# Nanobody design against a Rickettsia felis integrase DNA-binding domain-containing protein

Target, the integrase DNA-binding domain-containing protein from Rickettsia felis (possibly a single domain of it): MRKQPLYFNFTKNNLLKIEPPREKRTLYKDTKEKGLVLIVSYGGSKTFYLAQMVKDEYKRIKLGRFPDLPVEEARLMSTPVEK

Starting nanobody (VHH), numbered sequentially along the chain: QVQLVESGGGLVQPGGSLRLSCAASGSTSRILIMGWYRQAPGKQRELVAHIFSSGSTRYADSVKGRFTISRDNAKNTVYLQMNSLKPEDTAVYYCNEQRRPTLSEIGRGSEPYESWGQGTQVTVSS

A model of the two together, with the target as the first chain:
């Protein structure tokens, strides 16, 4: 089976190809948008998160499920506005 | 802080039509996605339709060809035109928005970056 590296450019086609992990959820990171991660659960659901360091703690903020939330919109949500 | 106000629900016969409206107010410039979800009794809430800031749309398979989502940017209002309604479309319909967070919201942590309306009942029954 074609296995995606953990760190790659998120595209619709690449995310569709990810198969459910057999034992543990797998976390993938977008090369294009720092902080955008995708967690693929044991059951196969694919959920975008914003991963951010807050006061020396690594936190994940849920953005939405792929494909209902497309990659482009997930990237925009993971790029906060200054004001 | 985005507030969503839905309207347009009601009772309709099979084959009929309804148009739902969702007016957004508050910090609307950051909204990326607006959409409709529905929840029938005893079932999980499911996506019906999204409209993205680009104007692109996405529909659940069960409503394709029958429902149309659209937006009036001048009024910050999203519509769901529901045609050829079936008893299976009976549910509470909720408007939802998802928005781009600010840096201060991220710094405070877990503040939600979405809002939900209160819901409007659609009943399709003879």
């Amino acid at each position: 089976m074609r296995k995606q590296p953990l760190y790659f450019n998120f595209t619709k086609n690449n995310l569709l190809k990810i198969e459910p992990p057999r034992e543990k959820r797998t976390l993938y990171k977008d090369t294009k948008e720092k902080g955008l991660v995708l967690i693929v659960s044991y059951g196969g659901s694919k959920t975008f998160y914003l991963a951010q360091m807050v006061k020396d703690e690594y936190k994940r903020i849920k953005l939405g499920r792929f494909p209902d939330l497309p990659v482009e919109e997930a990237r925009l949500m993971s790029t906060p506005v200054e004001k | 802080q985005v507030q969503l106000v839905e309207s347009g629900g009601g009772l309709v016969q099979p084959g009929g039509s309804l148009r739902l409206s969702c007016a957004a107010s508050g910090s609307t410039s950051r909204i990326l996605i607006m959409g409709w979800y529905r929840q029938a009794p005893g079932k999980q809430r499911e996506l019906v339709a999204h409209i993205f800031s680009s104007g692109s749309t996405r529909y659940a398979d069960s409503v394709k060809g029958r429902f149309t989502i659209s937006r009036d940017n001048a009024k910050n209002t999203v519509y769901l035109q529901m045609n050829s309604l079936k008893p299976e479309d009976t549910a509470v319909y909720y408007c939802n928005e998802q928005r781009r967070p600010t840096l201060s919201e991220i710094g405070r942590g877990s503040e939600p970056y979405e809002s939900w309306g209160q819901g409007t009942q659609v009943t399709v029954s003879s």

All structures were computed, and the effect of each swap was inferred from those predictions rather than measured.

## CDR2 and CDR3 contacts

The first candidate was F52E+S53I, in CDR2. Binder F52 had rested against target P70 and E73, while S53 only grazed E73. Predicted binding was reduced. The candidate had no reliable docking pose, but a glutamate near the target's acidic D68 and E73 could plausibly have been repelled.

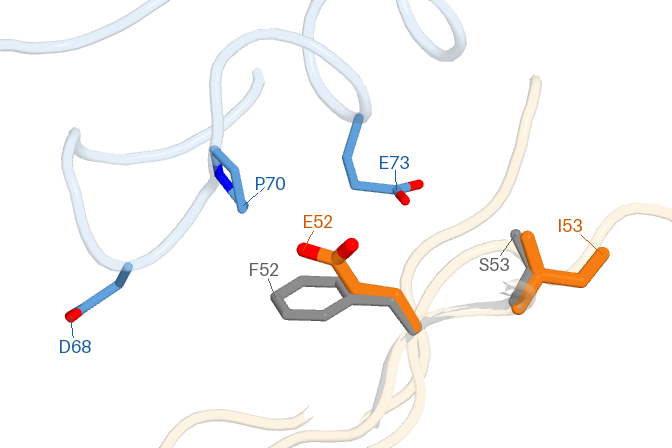
F52E+S53I overlaid on the earlier pose near target D68, P70 and E73, with old side chains gray, new ones orange and target residues blue. In every panel, a dashed line is a polar contact in that particular model; some don't hold up in repeat predictions, and the text doesn't count them.

T102D changed a CDR3 threonine that lay against target V81 and K83. The predicted effect was negative, and the binder's placement was uncertain. Aspartate might have been expected to pair with K83, but losing threonine's methyl group beside V81 may have mattered more.

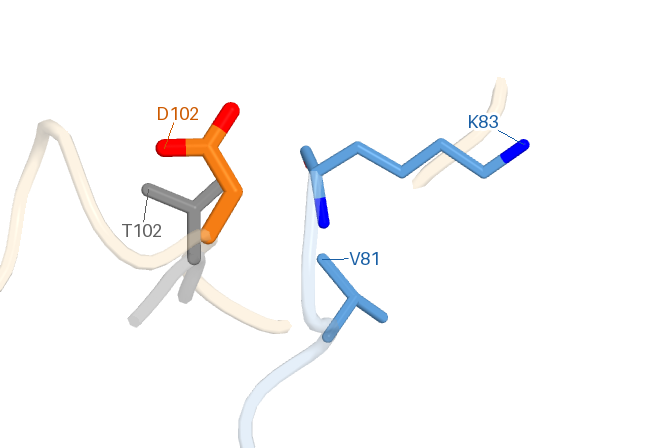
T102D overlaid on the earlier pose, with target V81 and K83.

Next came R100S+P101T. Binder R100 had hydrogen-bonded to the backbone of target T79 and leaned on V81; P101 had touched M77 and made a backbone-to-backbone hydrogen bond with V81. The pair was predicted to be harmful. No dependable pose emerged, perhaps because the loop lost both arginine's reach and proline's stiffness.

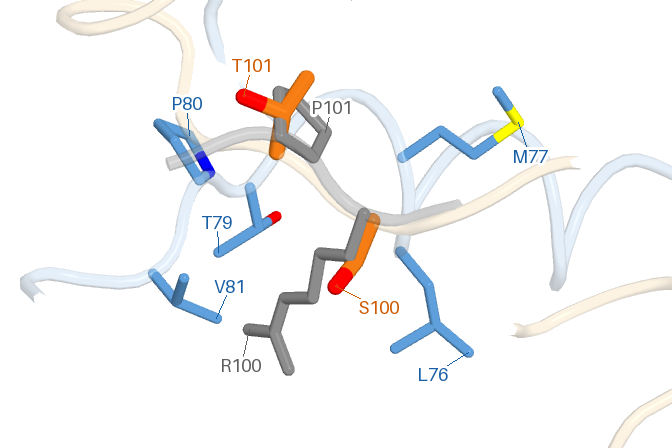
R100S+P101T overlaid on the earlier pose, with target L76, M77, T79, P80 and V81.

F52Y+Q98K altered the binder ring over target P70 and E73, along with a CDR3 glutamine that brushed target L63, L69 and M77. The result was a large predicted gain, and this candidate became the current lead. Y52 stayed on P70 and added a hydrogen bond to the backbone of D68, while K98 settled against M77. Binder R58 also reached target P67, and binder Y113 reached L63 and M77. The new hydroxyl probably helped anchor CDR2, although either swap could have contributed.

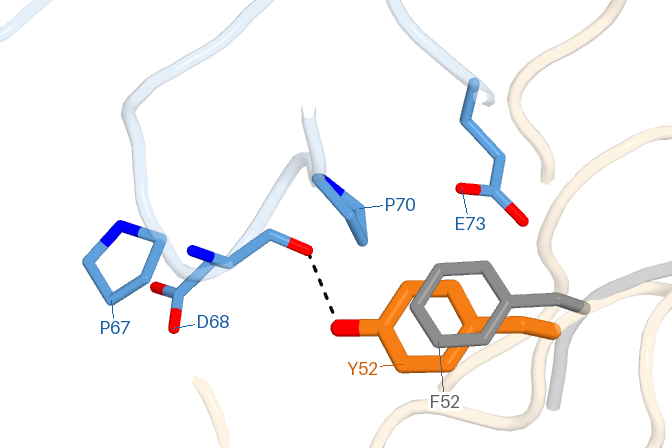
F52Y with target P67, D68, P70 and E73.

## CDR1, CDR2 and the target surface from P67 to M77

In L32I+S53Y, the CDR1 leucine had been touching target L76, and binder S53 had no stable contact. This gave a predicted loss against the current lead. I32 spread across target E73, L76 and M77, and Y53 found no partner. Elsewhere, binder P101 gained target P80 while Y113 left M77. The contacts did not clearly explain the loss.

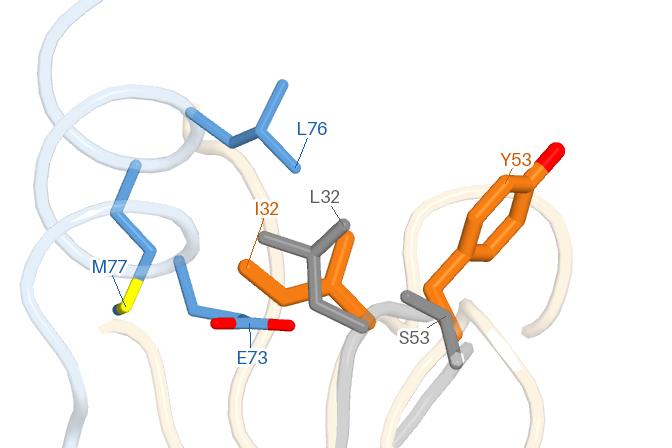
L32I+S53Y with target E73, L76 and M77.

R58H replaced a CDR2 arginine that lay along target P67 and D68 and formed a salt bridge with D68. Predicted binding was reduced. H58 made no lasting contact, binder Y52 lost its hydrogen bond to D68, and Y113 slipped off target L63 and M77. Histidine is shorter and mostly neutral, so it probably could not supply the charge pairing that steadied this edge.

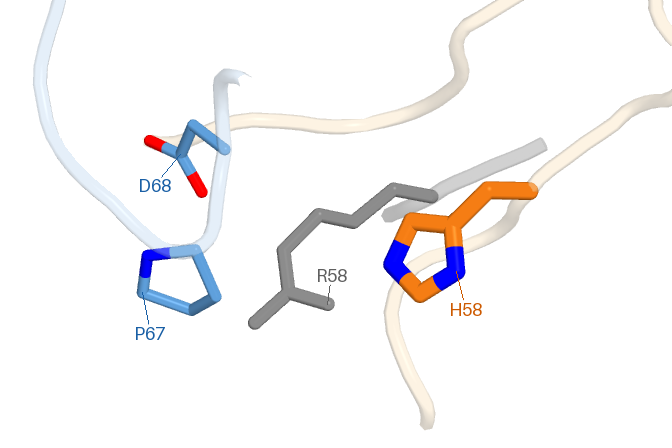
R58H with target P67 and D68.

Y52W+P112L changed the tyrosine that sat on target P70 and bonded to the D68 backbone, plus a CDR3 proline in faint contact with target I61. The predicted effect was strongly negative, with no trustworthy pose. Tryptophan is bulkier and lacks the hydroxyl, and removing the proline may also have loosened CDR3.

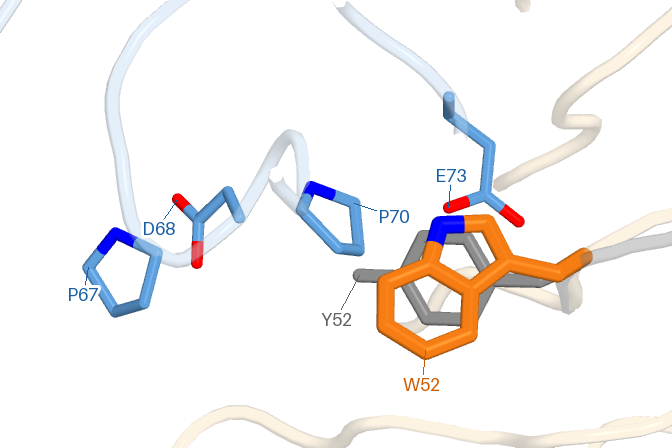
Y52W overlaid on the earlier pose, with target P67, D68, P70 and E73.

K98P+R100N involved the binder lysine on target M77 and the arginine that touched V81 and hydrogen-bonded to both the backbone and side chain of T79. A large predicted loss followed, and the complex could not be modelled with confidence. Proline may have distorted the base of CDR3, while asparagine offered much less reach than arginine.

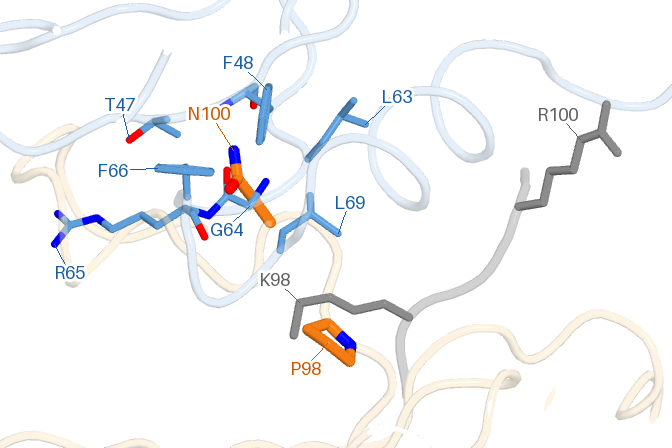
K98P+R100N overlaid on the earlier pose, with target T47, F48, L63, G64, R65, F66 and L69.

L32F+Y113L exchanged the leucine on target L76 and a CDR3 tyrosine that lay against target K62, L63 and M77, with a hydrogen bond to the K62 backbone. Predicted binding was sharply reduced. F32 covered E73, L76 and M77, but L113 had no steady hold on the target. Despite some gains elsewhere, binder I33 left E73, P101 left M77, and R100 lost a hydrogen bond to T79. Loss of the broad tyrosine ring was a plausible cause, though crowding by F32 could not be excluded.

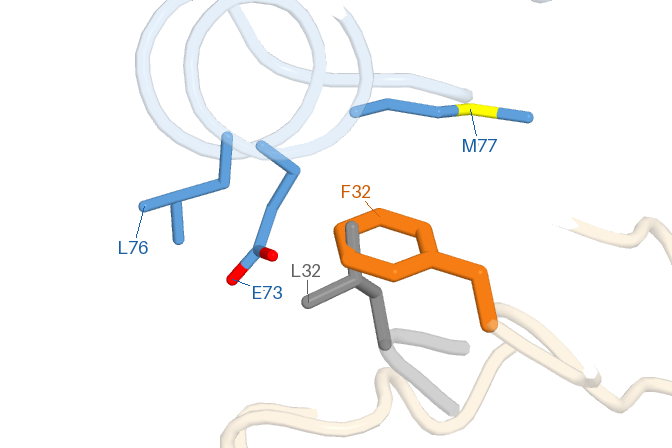
L32F with target E73, L76 and M77.

L32R+P101S changed the same leucine and the proline that touched target M77 and paired with the V81 backbone. This was predicted to be very harmful. R32 formed a salt bridge with target E73 and touched M77 instead of L76. S101 kept the backbone bond but lost M77, and binder R100 lost a hydrogen bond to T79. The new charge pair apparently could not make up for the lost nonpolar contacts or a looser loop.

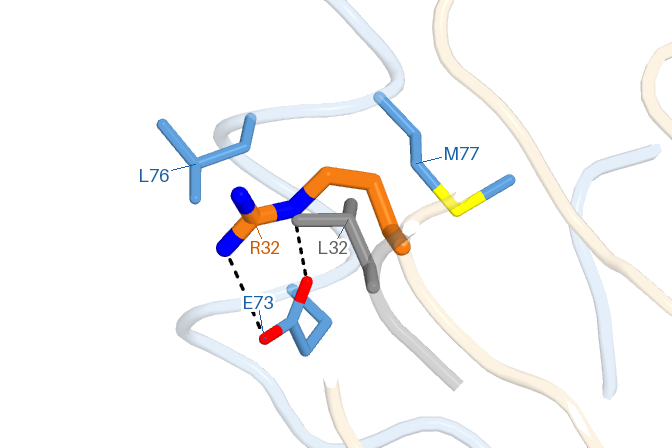
L32R with target E73, L76 and M77.

I33Y enlarged a CDR1 residue that rested on target E73. The predicted effect was negative. Y33 contacted target L69 instead, and binder K98 and R100 gained hydrogen bonds to the backbones of L63 and L76, respectively. Those additions left the loss unexplained, although the ring may have fitted beside the helix less well than isoleucine.

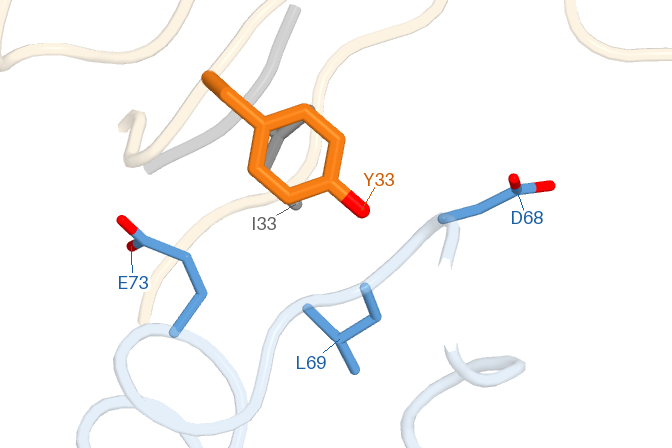
I33Y with target D68, L69 and E73.

## The CDR3 loop

L103F+E111D changed a leucine that lay along target P80, V81 and E82, bonded backbone to backbone with V81, and a glutamate with no regular partner. Predicted binding was improved, and the candidate became the current lead. F103 kept all of leucine's contacts, while D111 just skimmed target I61. Binder R30 gained V81, T102 left it, and Y113 left M77. A flat ring may have covered P80 better, but the two swaps were not tested separately.

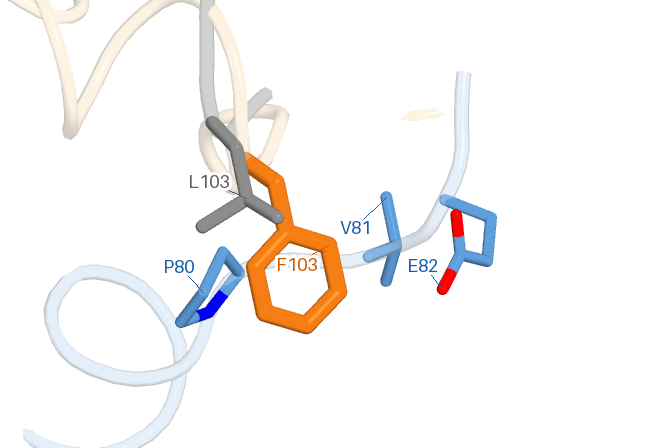
L103F with target P80, V81 and E82.

P101I+G109M replaced the proline at target M77 and V81, and a glycine that only brushed target V54, K59 and I61. The outcome was a large predicted loss. I101 preserved proline's contacts and M109 pressed against V54, K59 and I61, so the contacts did not account for it. Proline and glycine both have unusual backbone preferences, and the loop's shape may have depended on either.

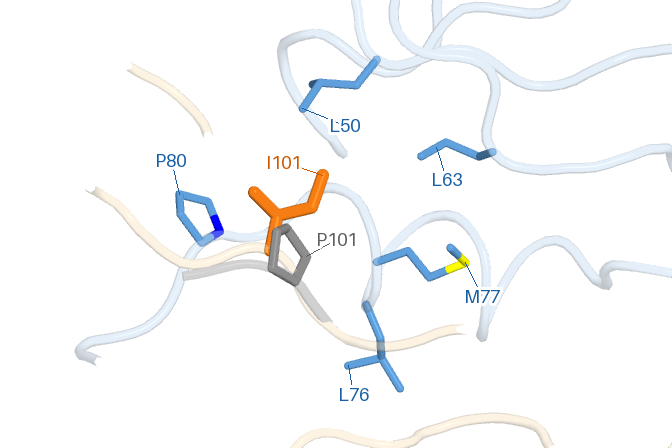
P101I with target L50, L63, L76, M77 and P80.

G107R+D111G concerned binder residues at the fringes of target V54 and I61, respectively. Predicted binding was essentially unchanged, and the current lead was kept. Both new residues remained marginal, while binder P101 gained target P80 and Y113 lost L50. These positions seemed peripheral enough to tolerate very different side chains.

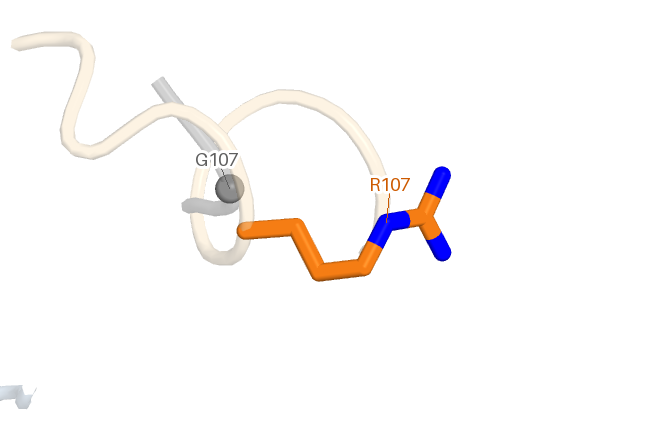
G107R, with no target residue close enough to be drawn.

R100L removed the arginine that lay against target L76 and V81 and hydrogen-bonded to T79. On its own, this swap had a strongly negative predicted effect. The binder adopted a different pose, with L100 on target L63 and M77. Leucine cannot form side-chain hydrogen bonds, which suggested that arginine's long, polar side chain had helped set the binder's orientation.

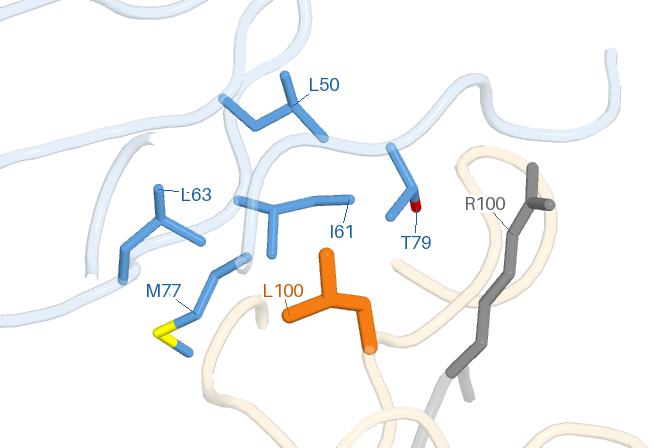
R100L with target L50, I61, L63, M77 and T79, the old binder overlaid on the new pose.

S110Y enlarged a serine that scarcely reached target I61. It was predicted to be helpful and was carried forward into the current lead. Y110 itself made no consistent target contact. However, binder K98 gained a hydrogen bond to the L63 backbone, P101 gained P80, and L32 shifted from M77 to E73, while R30 left V81. The benefit was probably indirect, perhaps through the shape of CDR3.

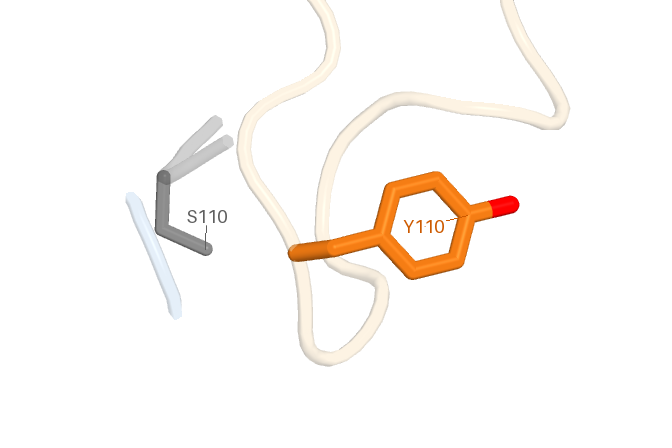
S110Y with the old binder overlaid on the new pose and no target residue close enough to be drawn.

## Contacts across the target's strands, helix and tail

R100N+Y113M changed the arginine at target L76, T79 and V81, and the tyrosine that now covered target L50, I61, L63 and M77 and hydrogen-bonded to Q52. Predicted binding was greatly reduced. N100 still touched V81 and bonded to the backbones of L76 and T79, but not to the T79 side chain. M113 retained only I61, and binder H50 and Y52 loosened their hold on target D68. The smaller side chains probably left too much of the nonpolar surface uncovered.

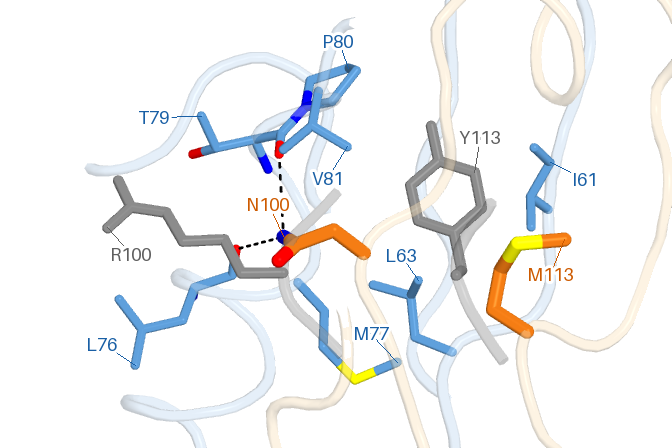
R100N+Y113M with target I61, L63, L76, M77, T79, P80 and V81.

Y52F+F103I restored the starting residue where tyrosine had engaged target D68 and P70, and replaced the ring along target P80, V81 and E82. This produced a predicted loss. I103 kept the same partners, whereas F52 lay on P70 and E73 without the hydrogen bond to D68. Binder H50 also lost its bond to the D68 backbone, and R58 left P67. The hydroxyl again appeared to support CDR2, though the swap at 103 may have shared responsibility.

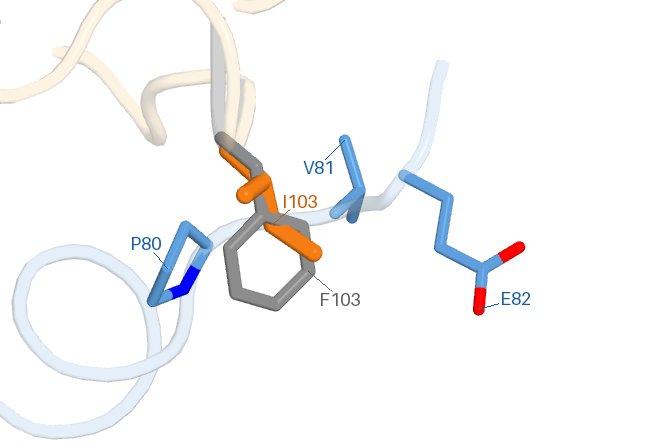
F103I with target P80, V81 and E82.

L32G+R100G stripped the side chains from the binder leucine on target E73 and L76 and the arginine on L76, T79 and V81. The pair was predicted to be very harmful, and no credible pose was found. Glycine could replace neither the packing nor the side-chain hydrogen bonds, and probably made both loops more flexible.

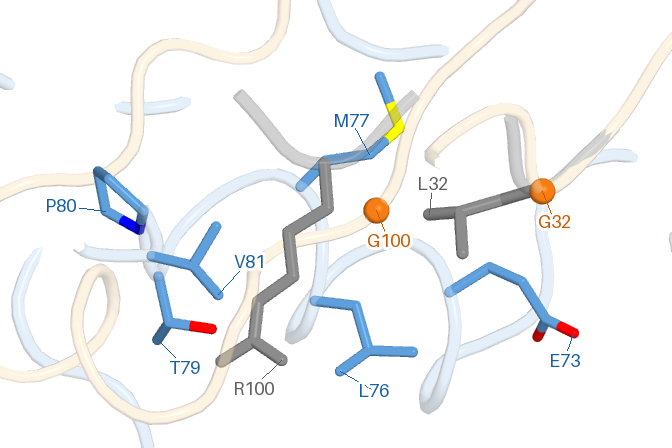
L32G+R100G overlaid on the earlier pose, with target E73, L76, M77, T79, P80 and V81.

## The resulting interface

The best design carried F52Y+Q98K+L103F+S110Y+E111D. Its predicted binding was much improved over the start, and its interface was modelled with confidence.

Its sequence: QVQLVESGGGLVQPGGSLRLSCAASGSTSRILIMGWYRQAPGKQRELVAHIYSSGSTRYADSVKGRFTISRDNAKNTVYLQMNSLKPEDTAVYYCNEKRRPTFSEIGRGYDPYESWGQGTQVTVSS

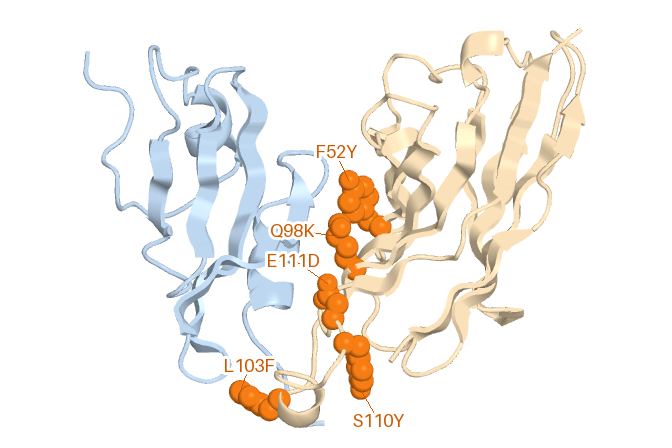
The whole final complex, with the target pale blue, the binder pale orange and side chains that differ from the start as orange spheres.

At the target's P67–P70 loop, the predictions favored hydrogen-bond donors and a positive charge. Binder H50 and Y52 bonded to the D68 backbone, R58 paired with its carboxylate, and framework L47 lay alongside. Tyrosine at 52 also supplied a ring for P70. Along the target helix at E73 and L76, the medium-sized aliphatic L32 and I33 were preferred, although 32 was only ever changed together with another position.

At the target's T79–K83 tail, the predictions favored arginine at binder 100 for hydrogen bonding to T79, proline at 101, threonine at 102 and a hydrophobic residue at 103, with phenylalanine in the best design. The backbones of 101 and 103 paired with V81, and I106 added cover on P80. The nonpolar patch of target L50, I61, L63 and M77 suited a broad ring, binder Y113, whose hydroxyl could reach target Q52, with binder K98 nearby on M77 and the L63 backbone. Binder 107, 110 and 111 offered room for variation.

The predictions argued most directly against replacing binder R100, and against histidine at 58, tyrosine at 33 and aspartate at 102. Candidates that gave up P101, Y52 or Y113 also fared worse, always in combination with another swap. An added salt bridge or extra contacts did not by themselves bring a predicted gain; the favored designs kept CDR2 on target D68 and CDR3 along the tail and nonpolar patch.